User: The target is a UPF0033 domain-containing protein from Cyanobacteriota, or possibly one domain of it.

Target sequence: MSDSPLSEHNYNNNQPFIADAHLDLRGTPCPINFVRTKLKLEQMPPNSLLEVWLDPGEPVEQVPDSLVMEGYQLESIEERQEFFSLLIRRPTSLSIMER

Starting minibinder, 76 residues: SAEIDRQLQEIYRRIEPYMRRRSFRRVRRYFARTKHLYDGPAFPEFQRMLELLYETVLANHRRRRARRLFGPGYLQ

Structure prediction before any mutation:
Amino acid sequence: MSDSPLSEHNYNNNQPFIADAHLDLRGTPCPINFVRTKLKLEQMPPNSLLEVWLDPGEPVEQVPDSLVMEGYQLESIEERQEFFSLLIRRPTSLSIMER
Amino acid sequence: SAEIDRQLQEIYRRIEPYMRRRSFRRVRRYFARTKHLYDGPAFPEFQRMLELLYETVLANHRRRRARRLFGPGYLQ
């Protein structure tokens, strides 16, 4: 085994991208789901990738749009059987206080 | 935690009538008073989530105001 175990792990998973963290917000209504997403993202390093599970309807319609409006990078929204999987990336400049 | 979420949901429910009537002064006053009520037992996480909730409400208010002034077409 050579250099990096993570690179080989990543290719064999069900998803081509590996999120740095995961947040299940099914059952959490707006705007609390959005608040929880922002709190999680601000606790993560810049450029980190967060996977969020959201209910159909208002959550998936409101949370991604609101995040984009605030400067987060939406990588994907994927529909699963009864929910949506959102991949959202924290931008490098505004997600943590600069020193 | 689930208790923090429940308390924030209750706060949001209490300001909903003011938001529906577009009375942002009452919304702002309610958040200011609420911060004082939670100063004793408040965890730093709760205070941060309350701040984020207020910022969300404010951002939604500004967005609705911009749509009324310029219409949906300016967003395209």

What is the site like?

Reply: It centres on a helical hydrophobic patch, target Pro31, Ile32, Phe34, Val35 and Leu39, bordered by charged Arg36 and Glu42. The binder initially covers it with helices 1 and 3. All structures and outcomes here are computed, not measured. Each trial modifies the best design so far, called the reference.

User: Does Arg48→Gly with Arg63→Pro enhance the binder's predicted affinity?

Reply: No, the prediction is greatly diminished affinity. In helix 3, Arg48 lies against target Leu39 and pairs with Glu42, while Arg63 touches target Met69. The variant cannot be placed reliably. Both new residues tend to destabilize helices, but their effects are inseparable here.

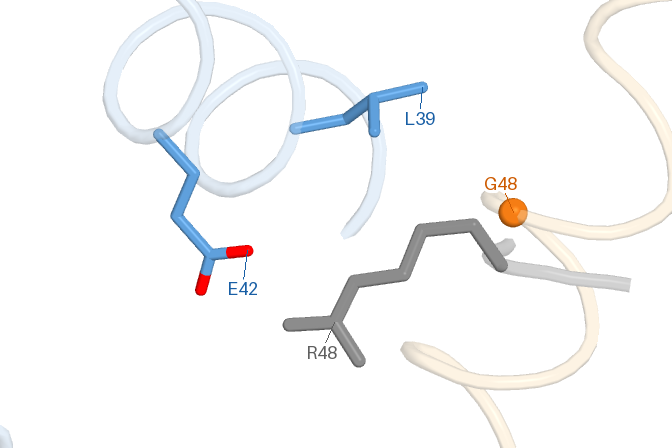
Arg48→Gly near target Leu39 and Glu42, with the old side chain gray, the new orange and target residues blue. Dashes in these pictures mark polar contacts in a single prediction; the discussion ignores those that don't recur across predictions.

User: Should I expect Leu52→Tyr to boost binding?

Reply: No, expect a steep decline. Leu52 in helix 3 nestles among target Val35, Lys38 and Leu39. Tyrosine yields no dependable binding arrangement, perhaps because its ring is too bulky.

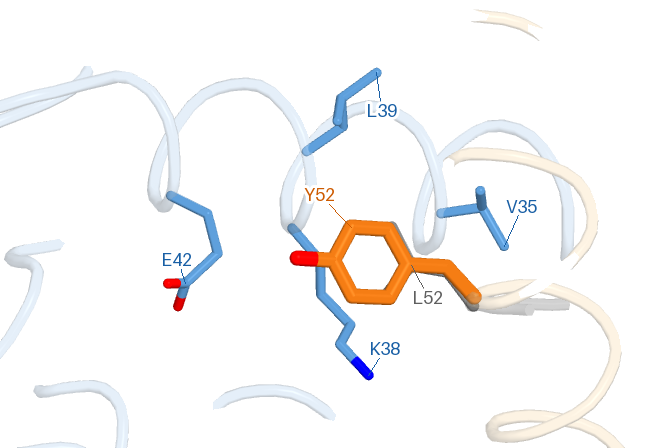
Leu52→Tyr beside target Val35, Lys38, Leu39 and Glu42.

User: Is the Gln7→Ala, Arg65→Leu variant predicted to bind less well than the reference?

Reply: No, it is predicted to bind better and becomes the reference. Neither position, in helices 1 and 3 respectively, consistently touches the target before or after. Contacts don't explain the gain, and neither substitution can claim it alone.

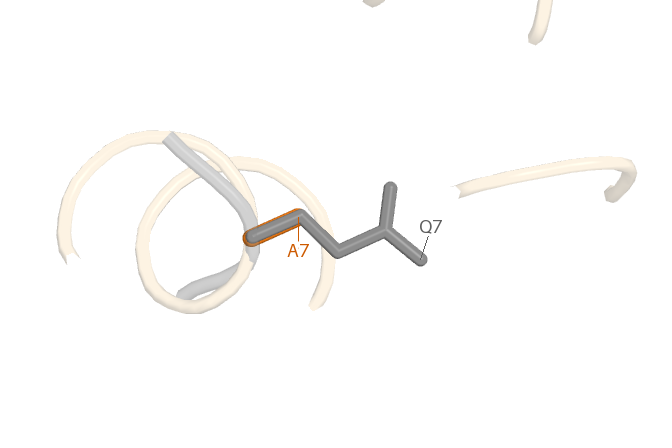
Gln7→Ala, with no target residue close enough to draw.

User: Does Ala7→Gln with Phe46→Leu enhance modelled affinity?

Reply: No, predicted affinity is diminished. Position 7 reverts, and neither it nor position 46 in helix 3 steadily engages the target in either form. Binder Thr56 gains a hydrogen bond to target Lys38, which leaves the decline unexplained.

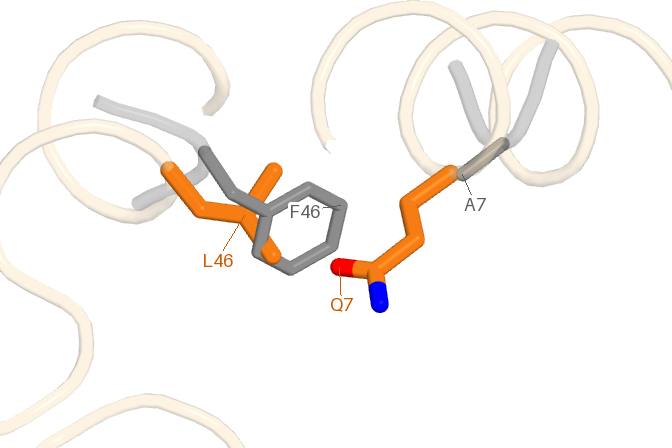
Ala7→Gln and Phe46→Leu, with no target residue within drawing range.

User: Should I expect a boost from Phe46→Leu alone?

Reply: No, expect a decline, even with Ala7 retained. Neither side chain has a lasting target contact, though binder Gln9 loses touch with target Pro29. Phenylalanine may support the binder's own fold better.

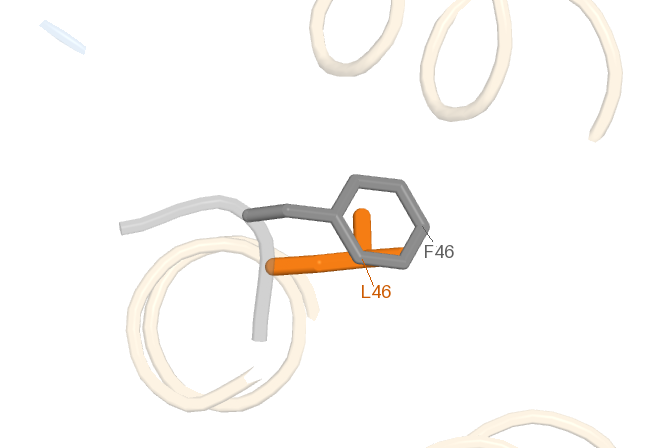
Phe46→Leu, with no target residue near enough to show.

User: Is the Arg20→Ser variant expected to bind less well?

Reply: No, it binds better in the predictions, and Ser20 joins Ala7 and Leu65 in the reference. This loop position has no sustained hold on the target either way, but the binder shifts. In helix 2, Arg26 now meets target Pro29, Val27 meets Ile32, and Tyr30 meets Thr28. Binder Ser1 loses its backbone hydrogen bond to target Arg36, and binder Asp5 stops resting against Ile32 and Arg36. Recruiting helix 2 plausibly accounts for the gain.

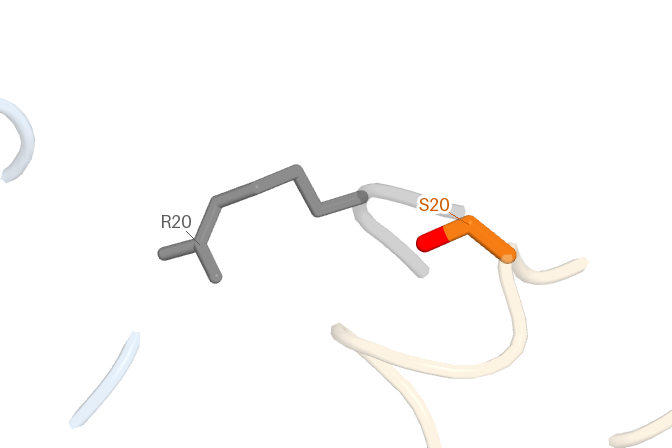
Arg20→Ser, with the old binder overlaid on the new pose and no target residue close enough to draw.

User: Does Tyr38→Glu enhance computed affinity over this reference?

Reply: No, predicted affinity is comparable, so Tyr38 stays. Neither residue at this helix 2 position holds on to the target, which may explain the tolerance.

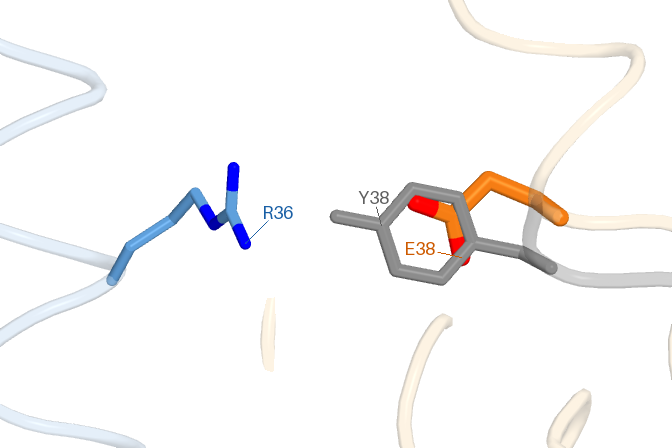
Tyr38→Glu, shown with target Arg36.

User: Should I expect Met19→Phe to boost binding?

Reply: No, expect a large decline. Loop residue Met19 grazes target Pro31, whereas phenylalanine makes no persistent contact. The binder shifts: its Ser1 and Asp5 return to the target, while Arg26, Val27 and Tyr30 lose their newly acquired contacts. This again suggests that the helix 2 arrangement is preferable.

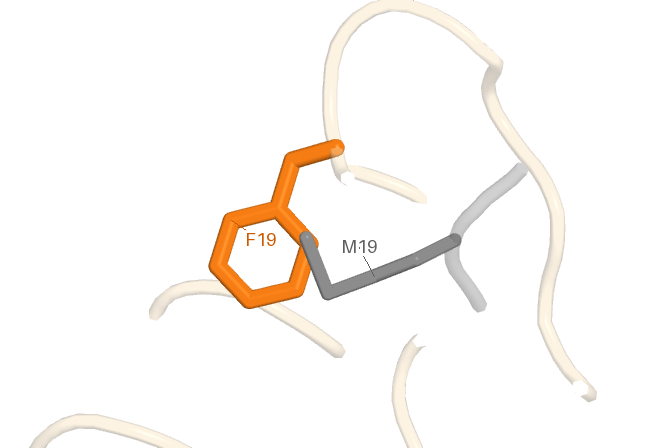
Met19→Phe, with the old binder overlaid on the new pose and no target residue within drawing range.

User: Is the Leu53→Ser variant modelled to bind less well?

Reply: Yes, it is predicted to bind less well. Leu53 in helix 3 presses against target Ile32 and Val35, which serine hardly reaches. A small polar side chain probably leaves these hydrophobic residues poorly covered.

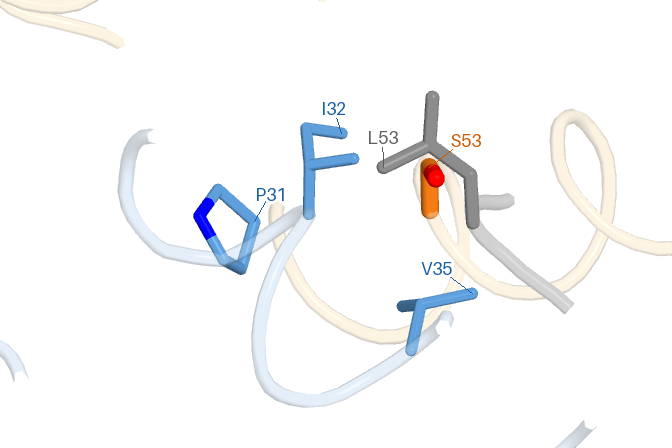
Leu53→Ser facing target Pro31, Ile32 and Val35.

User: Does Arg48→Leu enhance predicted affinity?

Reply: No, computed affinity is comparable, and Arg48 stays. Leucine keeps the contact with target Leu39 but gives up the salt bridge to Glu42. Among other adjustments, binder Arg33 gains a hydrogen bond to the backbone of target Gly27. The salt bridge seems dispensable, or at least replaceable.

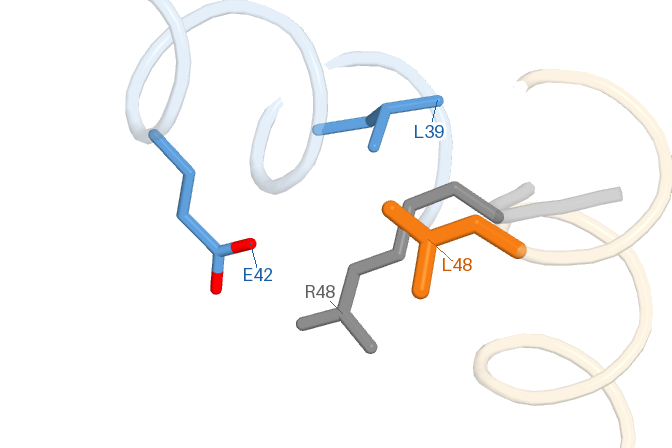
Arg48→Leu beside target Leu39 and Glu42.

User: Should I expect Thr56→Trp to boost binding?

Reply: No, expect essentially no change, so Thr56 remains. Threonine in helix 3 touches target Phe34 and Val35, while tryptophan touches Pro31 and Phe34. Binder Tyr30 also loses target Thr28. The ring apparently fits but merely trades contacts.

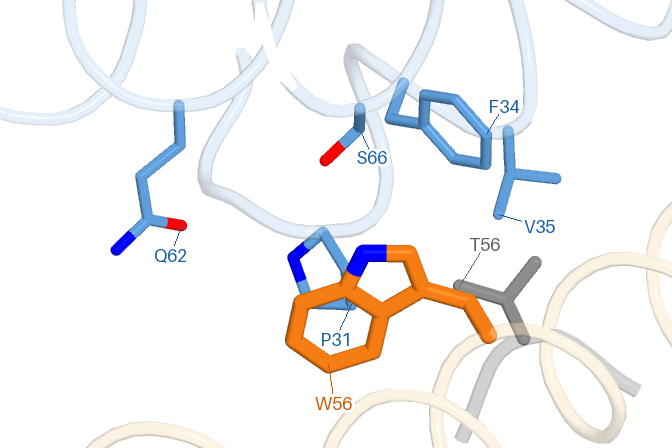
Thr56→Trp with target Pro31, Phe34, Val35, Gln62 and Ser66.

User: Is the Tyr38→Phe, Leu53→Lys variant predicted to bind less well?

Reply: Yes, far less well in the predictions. Tyr38 has no regular target partner, whereas Leu53 covers target Ile32 and Val35. The variant finds no trustworthy placement. Putting a charge against that hydrophobic surface is the likelier cause, though neither substitution is tested alone.

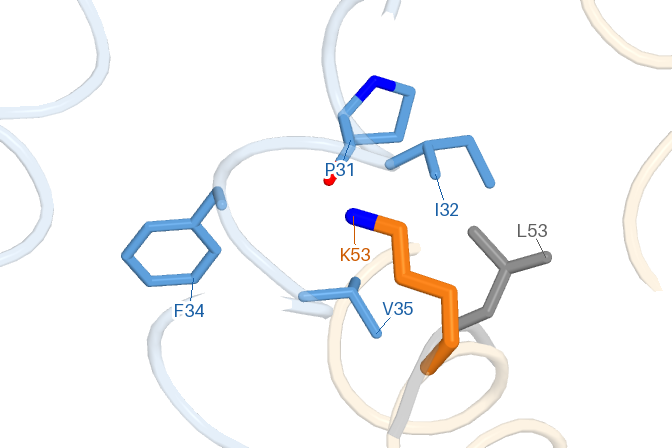
Leu53→Lys, with the variant overlaid on the earlier pose, near target Pro31, Ile32, Phe34 and Val35.

User: Does Arg26→Tyr enhance predicted affinity?

Reply: No, modelled affinity is comparable, and the reference stands. Both side chains reach from helix 2 to target Pro29, but only arginine forms a salt bridge with target Glu58. Covering the proline may matter more than the charge.

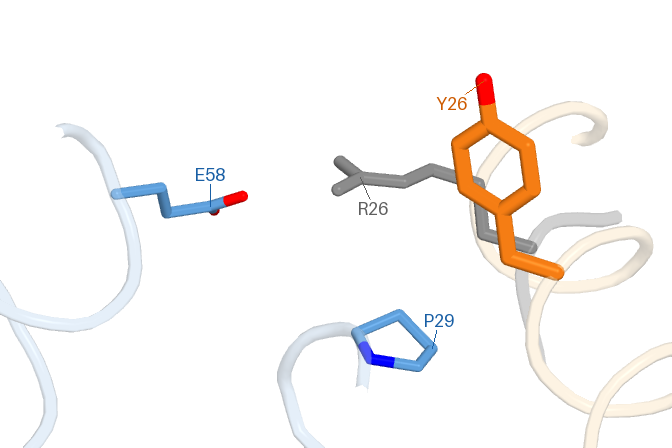
Arg26→Tyr beside target Pro29 and Glu58.

User: Should I expect Tyr30→Ile to boost binding?

Reply: No, expect a decline. Tyr30 in helix 2 spans target Thr28, Pro29 and Ile32 and hydrogen-bonds to Arg36. Isoleucine keeps only Pro29, presumably because it lacks the ring's reach and its hydroxyl group.

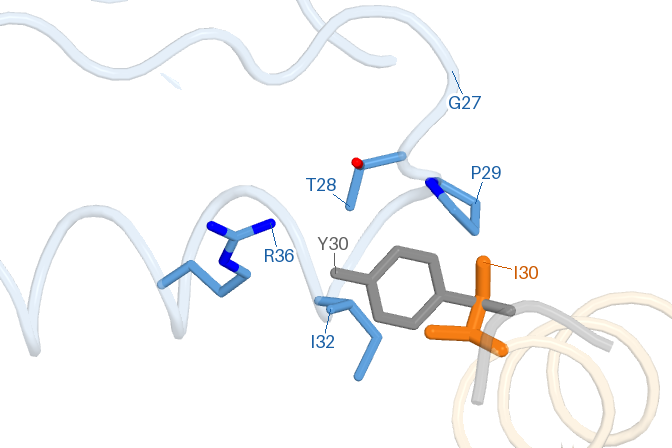
Tyr30→Ile among target Gly27, Thr28, Pro29, Ile32 and Arg36.

User: Is the Asn60→Tyr variant expected to bind less well?

Reply: No, it is predicted to bind about as well, so Asn60 stays. Asparagine in helix 3 only brushes target Pro31, while tyrosine lies against it and hydrogen-bonds to target Ser66. The contacts don't explain why this brings no gain.

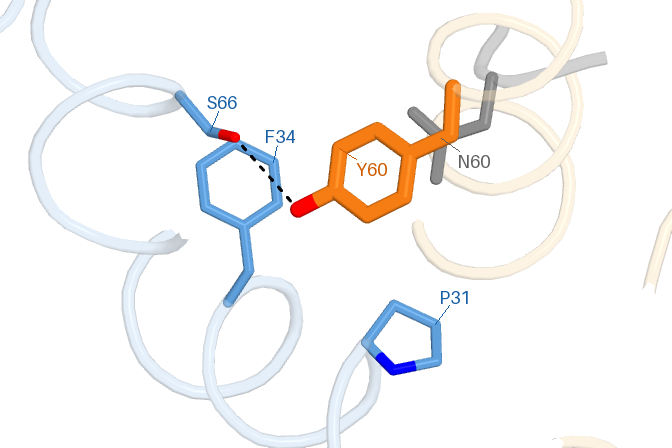
Asn60→Tyr near target Pro31, Phe34 and Ser66.

User: Does Val27→Trp with Thr56→Ser enhance computed affinity?

Reply: No, predicted affinity is sharply diminished. In helix 2, tryptophan keeps valine's contact with target Ile32 and adds Pro31. In helix 3, serine merely skims target Pro31, Phe34 and Val35, whereas threonine sits against the latter two. Crowding at position 27, lost coverage at 56, or both could be responsible.

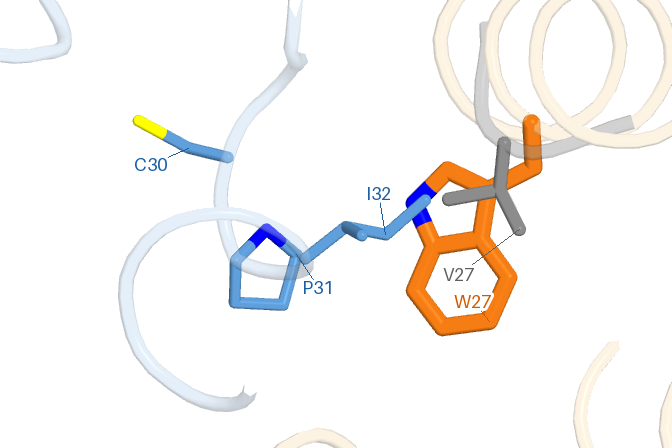
Val27→Trp beside target Cys30, Pro31 and Ile32.

User: Which design is best overall?

Reply: The reference carrying Gln7→Ala, Arg20→Ser and Arg65→Leu. It is predicted to bind far better than the start, with a confidently modelled interface.

Final sequence: SAEIDRALQEIYRRIEPYMSRRSFRRVRRYFARTKHLYDGPAFPEFQRMLELLYETVLANHRRRLARRLFGPGYLQ

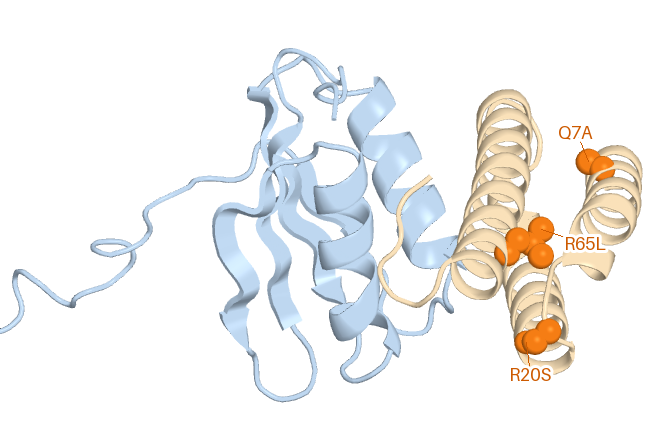
The final complex, with the target pale blue, the binder pale orange and side chains that differ from the start as orange spheres.

User: What does this target want from a binder?

Reply: The predictions favor covering its hydrophobic patch with binder helices 2 and 3. On helix 2, that means tyrosine at 30 to reach target Arg36, hydrophobic Val27 and Phe31 against target Ile32, and arginine or tyrosine at 26 over target Pro29. On helix 3, Glu45, Arg48, Met49 and Leu52 surround target Leu39, with leucine also acceptable at 48. Binder Leu53 covers target Ile32 and Val35, and threonine or tryptophan at 56 meets target Phe34.

The predictions disfavor polar residues at binder position 53, a bulky ring at 52 and isoleucine at 30, whereas either salt bridge, from 26 or 48, appears replaceable. Positions with little direct contact matter too: the predictions favor keeping binder Met19, Ser20 and Phe46, possibly because they support the fold or its placement on the target.